Antibody variants against an Aeromonas AlpA family protein

The starting design is an antibody Fv that sits against a largely helical surface of its target, an AlpA family phage regulatory protein from Aeromonas. All structures and binding outcomes here are computed predictions, not laboratory measurements.

Target sequence: MPKNEARIDSHNLLPAEGYVRAKVLAPMLGIAVVTLWRWAAVGKLPPPVKLSERVTAWRAEDIRKWINAQGQAA

Starting design: VH: EVQLVQSGAEVKKPGSSVKVSCKASGYGSNLGFIHWVRQAPGQGLEWIGEIMAVFDRTKYNQKFKDRATLTVDKSTSTAYMELSSLRSEDTAVYYCARTFLLRGFLAMLVWGQGTLVTVSS VL: DIQMTQSPSSVSASVGDRVTITCKASQSVGDELAWYQQKPGKSPKLLIYKIGNRASGVPSRFSDSGSGTDFTLTISSLQPEDFATYFCQQSSYDEDTFGGGTKVEIK

A model of the two together, with the target as the first chain:
């Protein structure tokens, strides 16, 4: 039975394949975009992928693995 | 409910190494992010490092980077912390802790019971 | 490397007292701060995270405030089970850093 400190329910917002950008990912995790980038920089998130000079995003698979690794508090 | 059970107390000589285990148990138990934190007698909490097994990533407090090694055995759901070149000031209780994502915070919600490591000649 | 400075290092108080503990970061940690309670011989226990979010089962007499560098944990009416050591912890940067702790003792 999950605790009241529920994780953000991310499965409806995360694409099955492909990439998720910071504007989508940050609110999904309950953090500001600037915090998301800091987490990436300090290794609290999977590393993002540079898709072009101006586009950096996360593999949906990596984010899903990361969310699953957090688990639910029983 | 996830629980973390650590190996028993150890007495070590200076210059030797110690390897403390932290086994996750409970329904759906994976290790997630495992942190290691120590507490010398009468002192505060000192973060040693973390391991995120799914991505083969470790992070260390710079103080311990040359002496600490964090590993995971996924088949047994057990995390390990090895500290080498032990000194008397390494005498402490060593804790493992697992993070959970709570409302946008990676919290150390579940802690092991602690392992006393005593370093004396 | 972020230094977390707690004060006071100890406080003597009576049941029913209001207790205030401060934590100061050497650099801004935003709201990425947590408070832990530790009783002798026990593992730390999460109390509050991300300013204002009490962990499950934590009584409402525990509250915190602050942002950036200055943070406060308050116990509004101290109970016998609250005599313990309290730690702040930042998780904004590469290393997770704990404050030095504040021991709350019976007067």
């Amino acid at each position: 039975m999950p605790k009241n400190e529920a994780r953000i329910d991310s499965h409806n917002l995360l694409p099955a394949e492909g990439y998720v950008r910071a504007k989508v990912l940050a609110p999904m995790l309950g953090i500001a975009v600037v915090t998301l980038w800091r987490w990436a920089a300090v290794g609290k998130l999977p590393p993002p992928v540079k898709l072009s000079e101006r586009v950096t995003a996360w593999r949906a698979e990596d984010i899903r693995k990361w969310i699953n690794a957090q688990g639910q508090a029983a | 409910e996830v629980q973390l059970v650590q190996s028993g107390a150890e007495v070590k000589k200076p210059g030797s190494s110690v390897k403390v285990s932290c086994k996750a148990s409970g329904y759906g138990s994976n290790l997630g992010f495992i942190h290691w934190v120590r507490q010398a007698p009468g002192q505060g909490l000192e973060w040693i490092g973390e391991i995120m097994a799914v991505f083969d990533r470790t992070k260390y407090n710079q103080k311990f980077k040359d002496r600490a090694t964090l590993t995971v055995d996924k088949s047994t759901s057990t995390a390990y912390m090895e500290l080498s070149s032990l000194r008397s000031e390494d005498t402490a209780v060593y804790y493992c802790a697992r993070t959970f994502l709570l409302r946008g915070f990676l919290a150390m919600l579940v802690w092991g019971q602690g392992t006393l490591v005593t370093v004396s000649s | 490397d972020i230094q977390m400075t707690q004060s006071p290092s100890s406080v003597s108080a009576s049941v029913g007292d209001r207790v205030t503990i401060t934590c100061k970061a050497s650099q801004s940690v935003g709201d990425e701060l947590a408070w832990y309670q530790q009783k002798p011989g026990k593992s730390p226990k999460l109390l509050i995270y991300k300013i204002g979010n009490r962990a499950s089962g934590v009584p409402s007499r525990f509250s915190d405030s602050g942002s950036g560098t200055d943070f406060t944990l308050t116990i509004s009416s101290l109970q016998p089970e609250d005599f313990a050591t309290y730690f702040c912890q930042q998780s904004s940067y590469d290393e997770d850093t704990f404050g030095g702790g504040t021991k709350v003792e019976i007067k």

HC and LC mark the binder's heavy and light chains, each numbered sequentially. HC L101 and L106 lie against target W39 and W66, while HC F55 rests on target P46, D62, K65 and W66. LC E32 hydrogen-bonds to target W39. Each design is compared with the parent, meaning the best design so far.

Is HC L102→Y tolerated without loss of predicted affinity? No, predicted affinity is lost. This CDR-H3 leucine has no stable contact with the target, and the tyrosine design cannot be placed reliably, so the contacts do not explain the loss. Leucine stays.

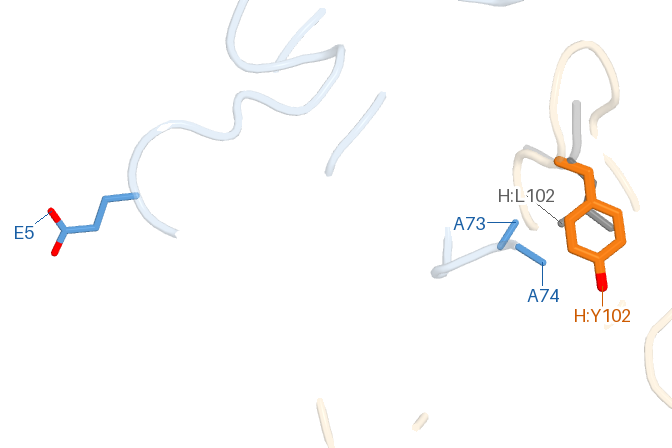
HC L102→Y near target E5, A73 and A74, with the old side chain gray, the new one orange and target residues blue. These views use one predicted model apiece and draw its polar contacts as dashes; a bond that most other predictions lack is treated as absent in the text.

Is HC N30→S + LC S91→Y likely to gain or lose affinity? It is predicted to lose a great deal. HC N30 only grazes target N68 and A69, while the backbone of LC S91 hydrogen-bonds to target K44. No dependable pose emerges for the new design. Tyrosine may crowd that lysine, but the two effects cannot be separated, and neither replacement is kept.

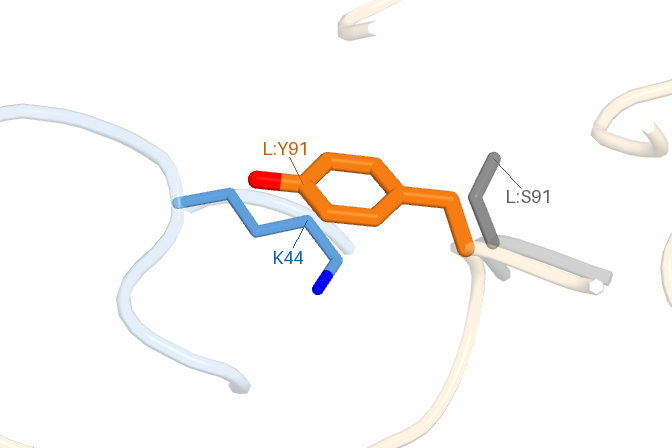
LC S91→Y with target K44.

Would HC G104→Y bind less well than the parent? Yes, far less well in the prediction. This CDR-H3 glycine makes a backbone-to-backbone hydrogen bond with target L29. The tyrosine design's position is uncertain, perhaps because so close an approach leaves no room for a ring. Glycine stays.

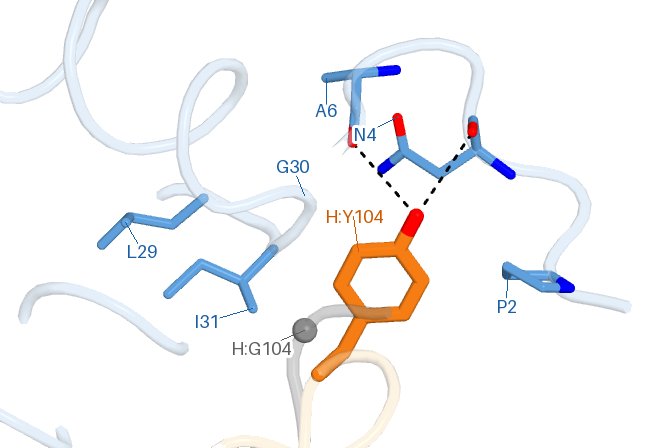
HC G104→Y with target P2, N4, A6, L29, G30 and I31.

Does HC G32→Y tend to improve or spoil binding? It spoils predicted binding badly and is dropped. The glycine, in CDR-H1, just brushes target A69, and with tyrosine no convincing complex forms. A bulky side chain may not fit beside that target helix.

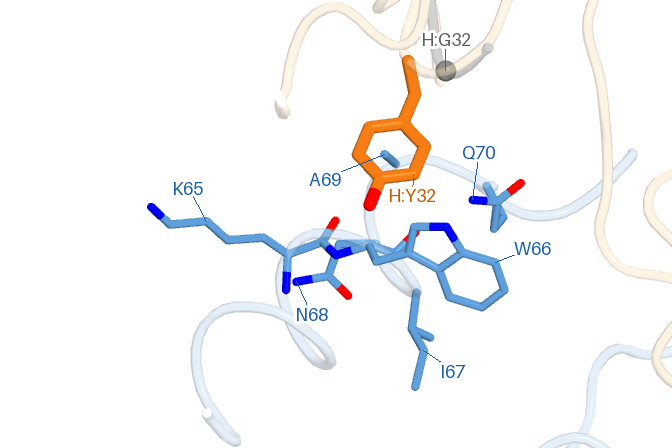
HC G32→Y laid onto the parent's pose, with target K65 through Q70.

Can the parent take HC R57→Y + HC K59→L without losing affinity? No, computed affinity falls steeply. In CDR-H2, HC R57 lies against target G43 and hydrogen-bonds to the backbone of target L45, while HC K59 bonds to that of target V42. The new design has no trustworthy pose. Long, flexible hydrogen-bond donors probably suit this exposed backbone, though either replacement could cause the loss. Both original residues stay.

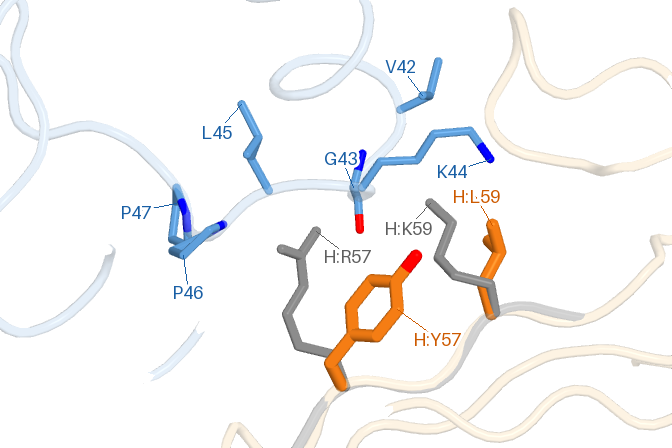
HC R57→Y + HC K59→L laid onto the parent's pose, with target V42 through P47.

Should HC F33→I be expected to gain or lose affinity? A large loss is expected, and the parent stands. The CDR-H1 phenylalanine makes only glancing contact with target K44, W66 and Q70, and the isoleucine design cannot be positioned with confidence. Its branching next to the backbone may fit poorly, but such light contacts hardly explain the size of the loss.

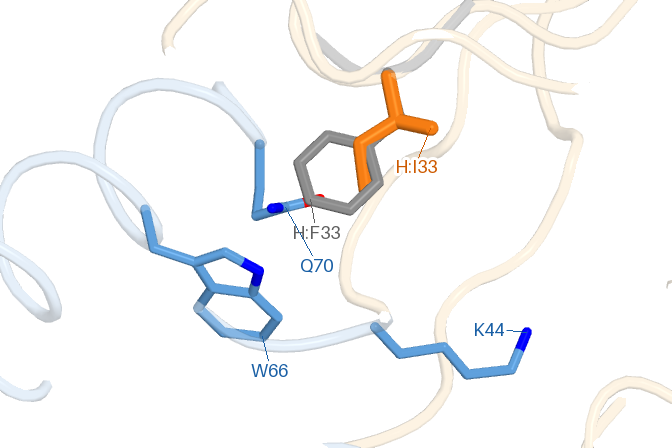
HC F33→I laid onto the parent's pose, with target K44, W66 and Q70.

Would HC F33→N bind more weakly than the parent? No, it is predicted to bind better. Asparagine trades the ring's glancing contacts for a hydrogen bond to target Q70, suggesting that a small amide suits this spot. Elsewhere, HC L101 reaches target I8 and LC Y49 hydrogen-bonds to target E5, while HC F55 loses touch with target K65. This design becomes the parent.

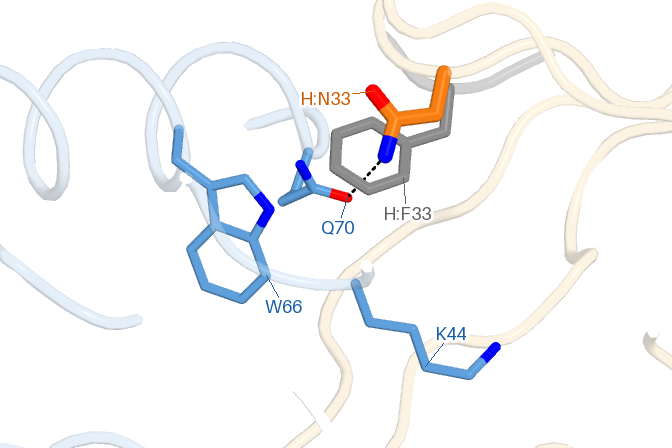
HC F33→N with target K44, W66 and Q70.

Does LC G30→Y help or harm binding? It improves modelled binding. The CDR-L1 glycine has no lasting target contact, whereas tyrosine lies against target R38. Aromatic rings pair well with arginine's flat, charged end, which plausibly accounts for the gain. The replacement is carried forward.

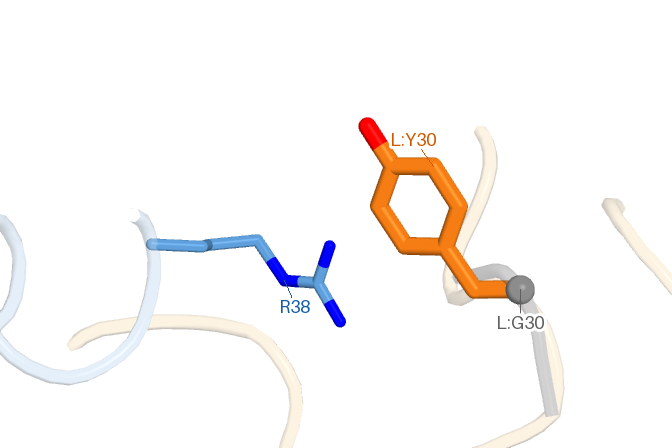
LC G30→Y with target R38.

Is HC F55→V + LC Y30→F tolerated with affinity intact? No, predicted affinity drops, and neither is kept. HC F55 covers target P46, D62 and W66, but valine reaches only the proline, and HC M52 also loses contact with target K44. LC F30 still rests on target R38, as tyrosine does. The smaller side chain at HC 55 is thus the likelier cause, though it is not tested alone.

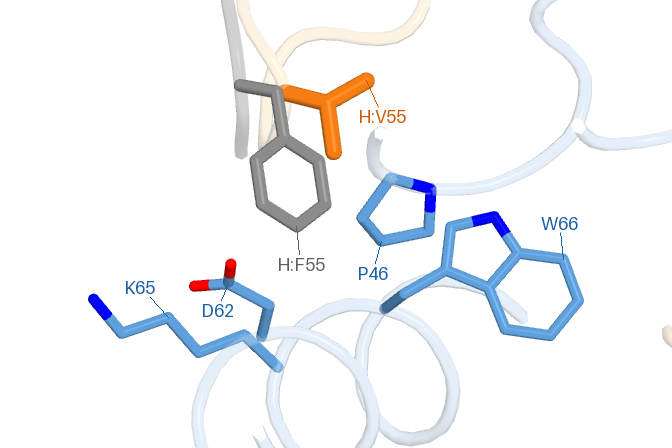
HC F55→V with target P46, D62, K65 and W66.

Is HC G26→Q + LC E32→D more likely to raise or lower affinity? It is predicted to lower it. Neither residue at HC 26 engages the target steadily. LC E32 forms a salt bridge with target R38 and both hydrogen-bonds to and leans on target W39, while aspartate keeps only the bridge. CDR-H3 gains backbone bonds to target L29 and G71, but HC M52, F100 and L101 lose their contacts with target K44, A73 and W39, respectively. Aspartate may be too short to serve both partners, although the pairing leaves this unproven. The parent stands.

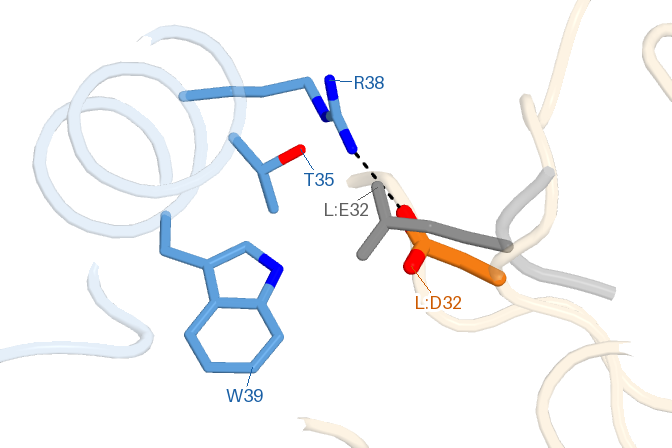
LC E32→D with target T35, R38 and W39.

Would LC E32→R bind less well than the parent? Yes, predicted binding is much weaker, and no reliable pose remains. Reversing the charge removes the acid that pairs with target R38 and accepts a hydrogen bond from target W39, and it probably adds repulsion. Glutamate stays.

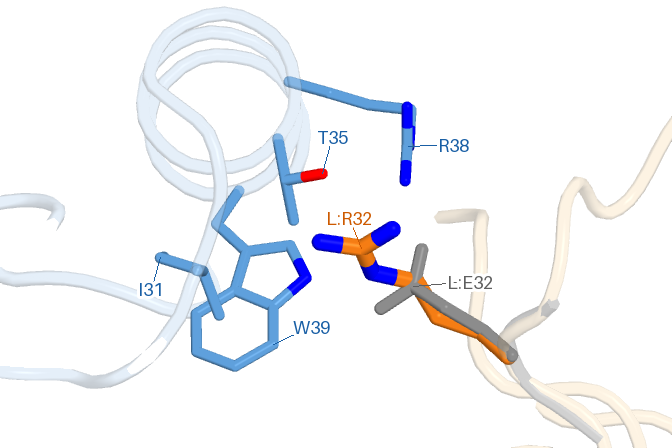
LC E32→R laid onto the parent's pose, with target I31, T35, R38 and W39.

Does HC M52→V tend to strengthen or weaken binding? It weakens computed binding and is dropped. In the parent this CDR-H2 methionine lies against target K44. Valine makes no consistent target contact, though the bond from HC N33 to target Q70, which comes and goes between designs, reappears. Shorter reach or the branched shape might be responsible.

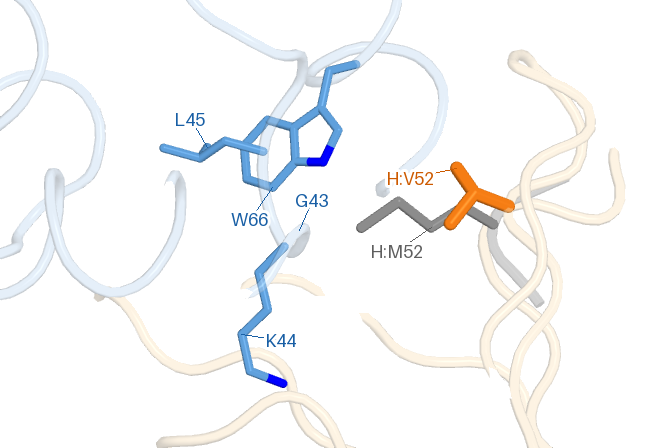
HC M52→V with target G43, K44, L45 and W66.

Is HC M52→D tolerated without loss of affinity? Yes, predicted affinity is about unchanged. Aspartate also gives up target K44, so that lost contact alone cannot explain the valine result. HC R57 gains packing and a hydrogen bond to the backbone at target G43, which may compensate, while HC F100 leaves target A73. With no clear gain, methionine stays.

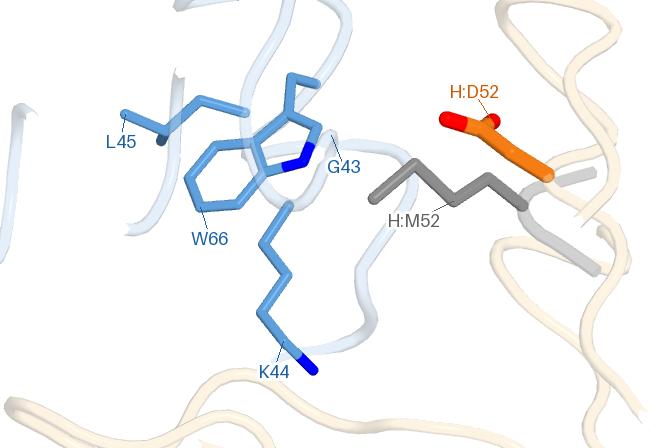
HC M52→D with target G43, K44, L45 and W66.

Is HC L102→K + LC D94→R likely to gain or lose affinity? It is predicted to gain. HC L102 touches target E5 in the parent, whereas lysine finds no steady partner. In CDR-L3, arginine keeps the aspartate's contact with target V42 and adds a hydrogen bond to the backbone of target A41. Target K44 loses its salt bridge with LC D96, but also its unfavorable closeness to the positive HC K59. Neither replacement can be credited alone, and both pass into the new parent.

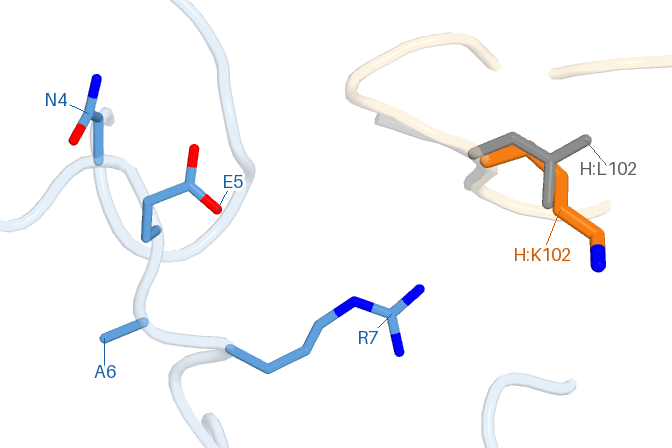
HC L102→K with target N4, E5, A6 and R7.

Would LC R94→M bind less well than the parent? No, it is expected to bind about as well. Methionine keeps the contact with target V42 but lacks the bond to target A41, suggesting that neither that bond nor the positive charge is essential. Arginine stays.

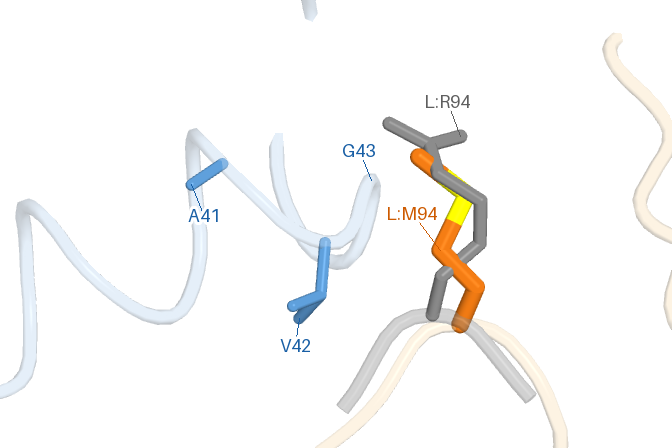
LC R94→M with target A41, V42 and G43.

The best design overall carries HC F33→N + HC L102→K + LC G30→Y + LC D94→R. Its predicted binding is far better than that of the start, with moderate confidence in the modelled interface.

Final design: VH: EVQLVQSGAEVKKPGSSVKVSCKASGYGSNLGNIHWVRQAPGQGLEWIGEIMAVFDRTKYNQKFKDRATLTVDKSTSTAYMELSSLRSEDTAVYYCARTFLKRGFLAMLVWGQGTLVTVSS VL: DIQMTQSPSSVSASVGDRVTITCKASQSVYDELAWYQQKPGKSPKLLIYKIGNRASGVPSRFSDSGSGTDFTLTISSLQPEDFATYFCQQSSYREDTFGGGTKVEIK

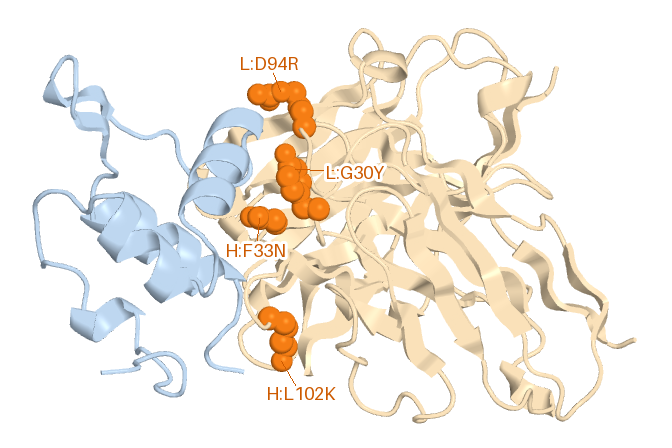
The whole final complex, with the target pale blue, the binder pale orange and side chains that differ from the start as orange spheres.

The predictions favor a hydrophobic center, with leucines at HC 101 and 106 against target W39 and W66, and probably a large ring at HC 55. Around it they favor long hydrogen-bond donors at HC 57 and 59 for the target backbone, and asparagine over phenylalanine or isoleucine at HC 33. Target R38 is best served by an aromatic ring at LC 30 and by glutamate at LC 32, which also reaches target W39. Beside target V42, either arginine or methionine works at LC 94.

They argue against tyrosine at HC 32, 102 and 104, valine at HC 52 and arginine at LC 32. Less certainly, since the evidence comes from paired replacements, they also discourage added bulk at LC 91 and a shorter acid at LC 32.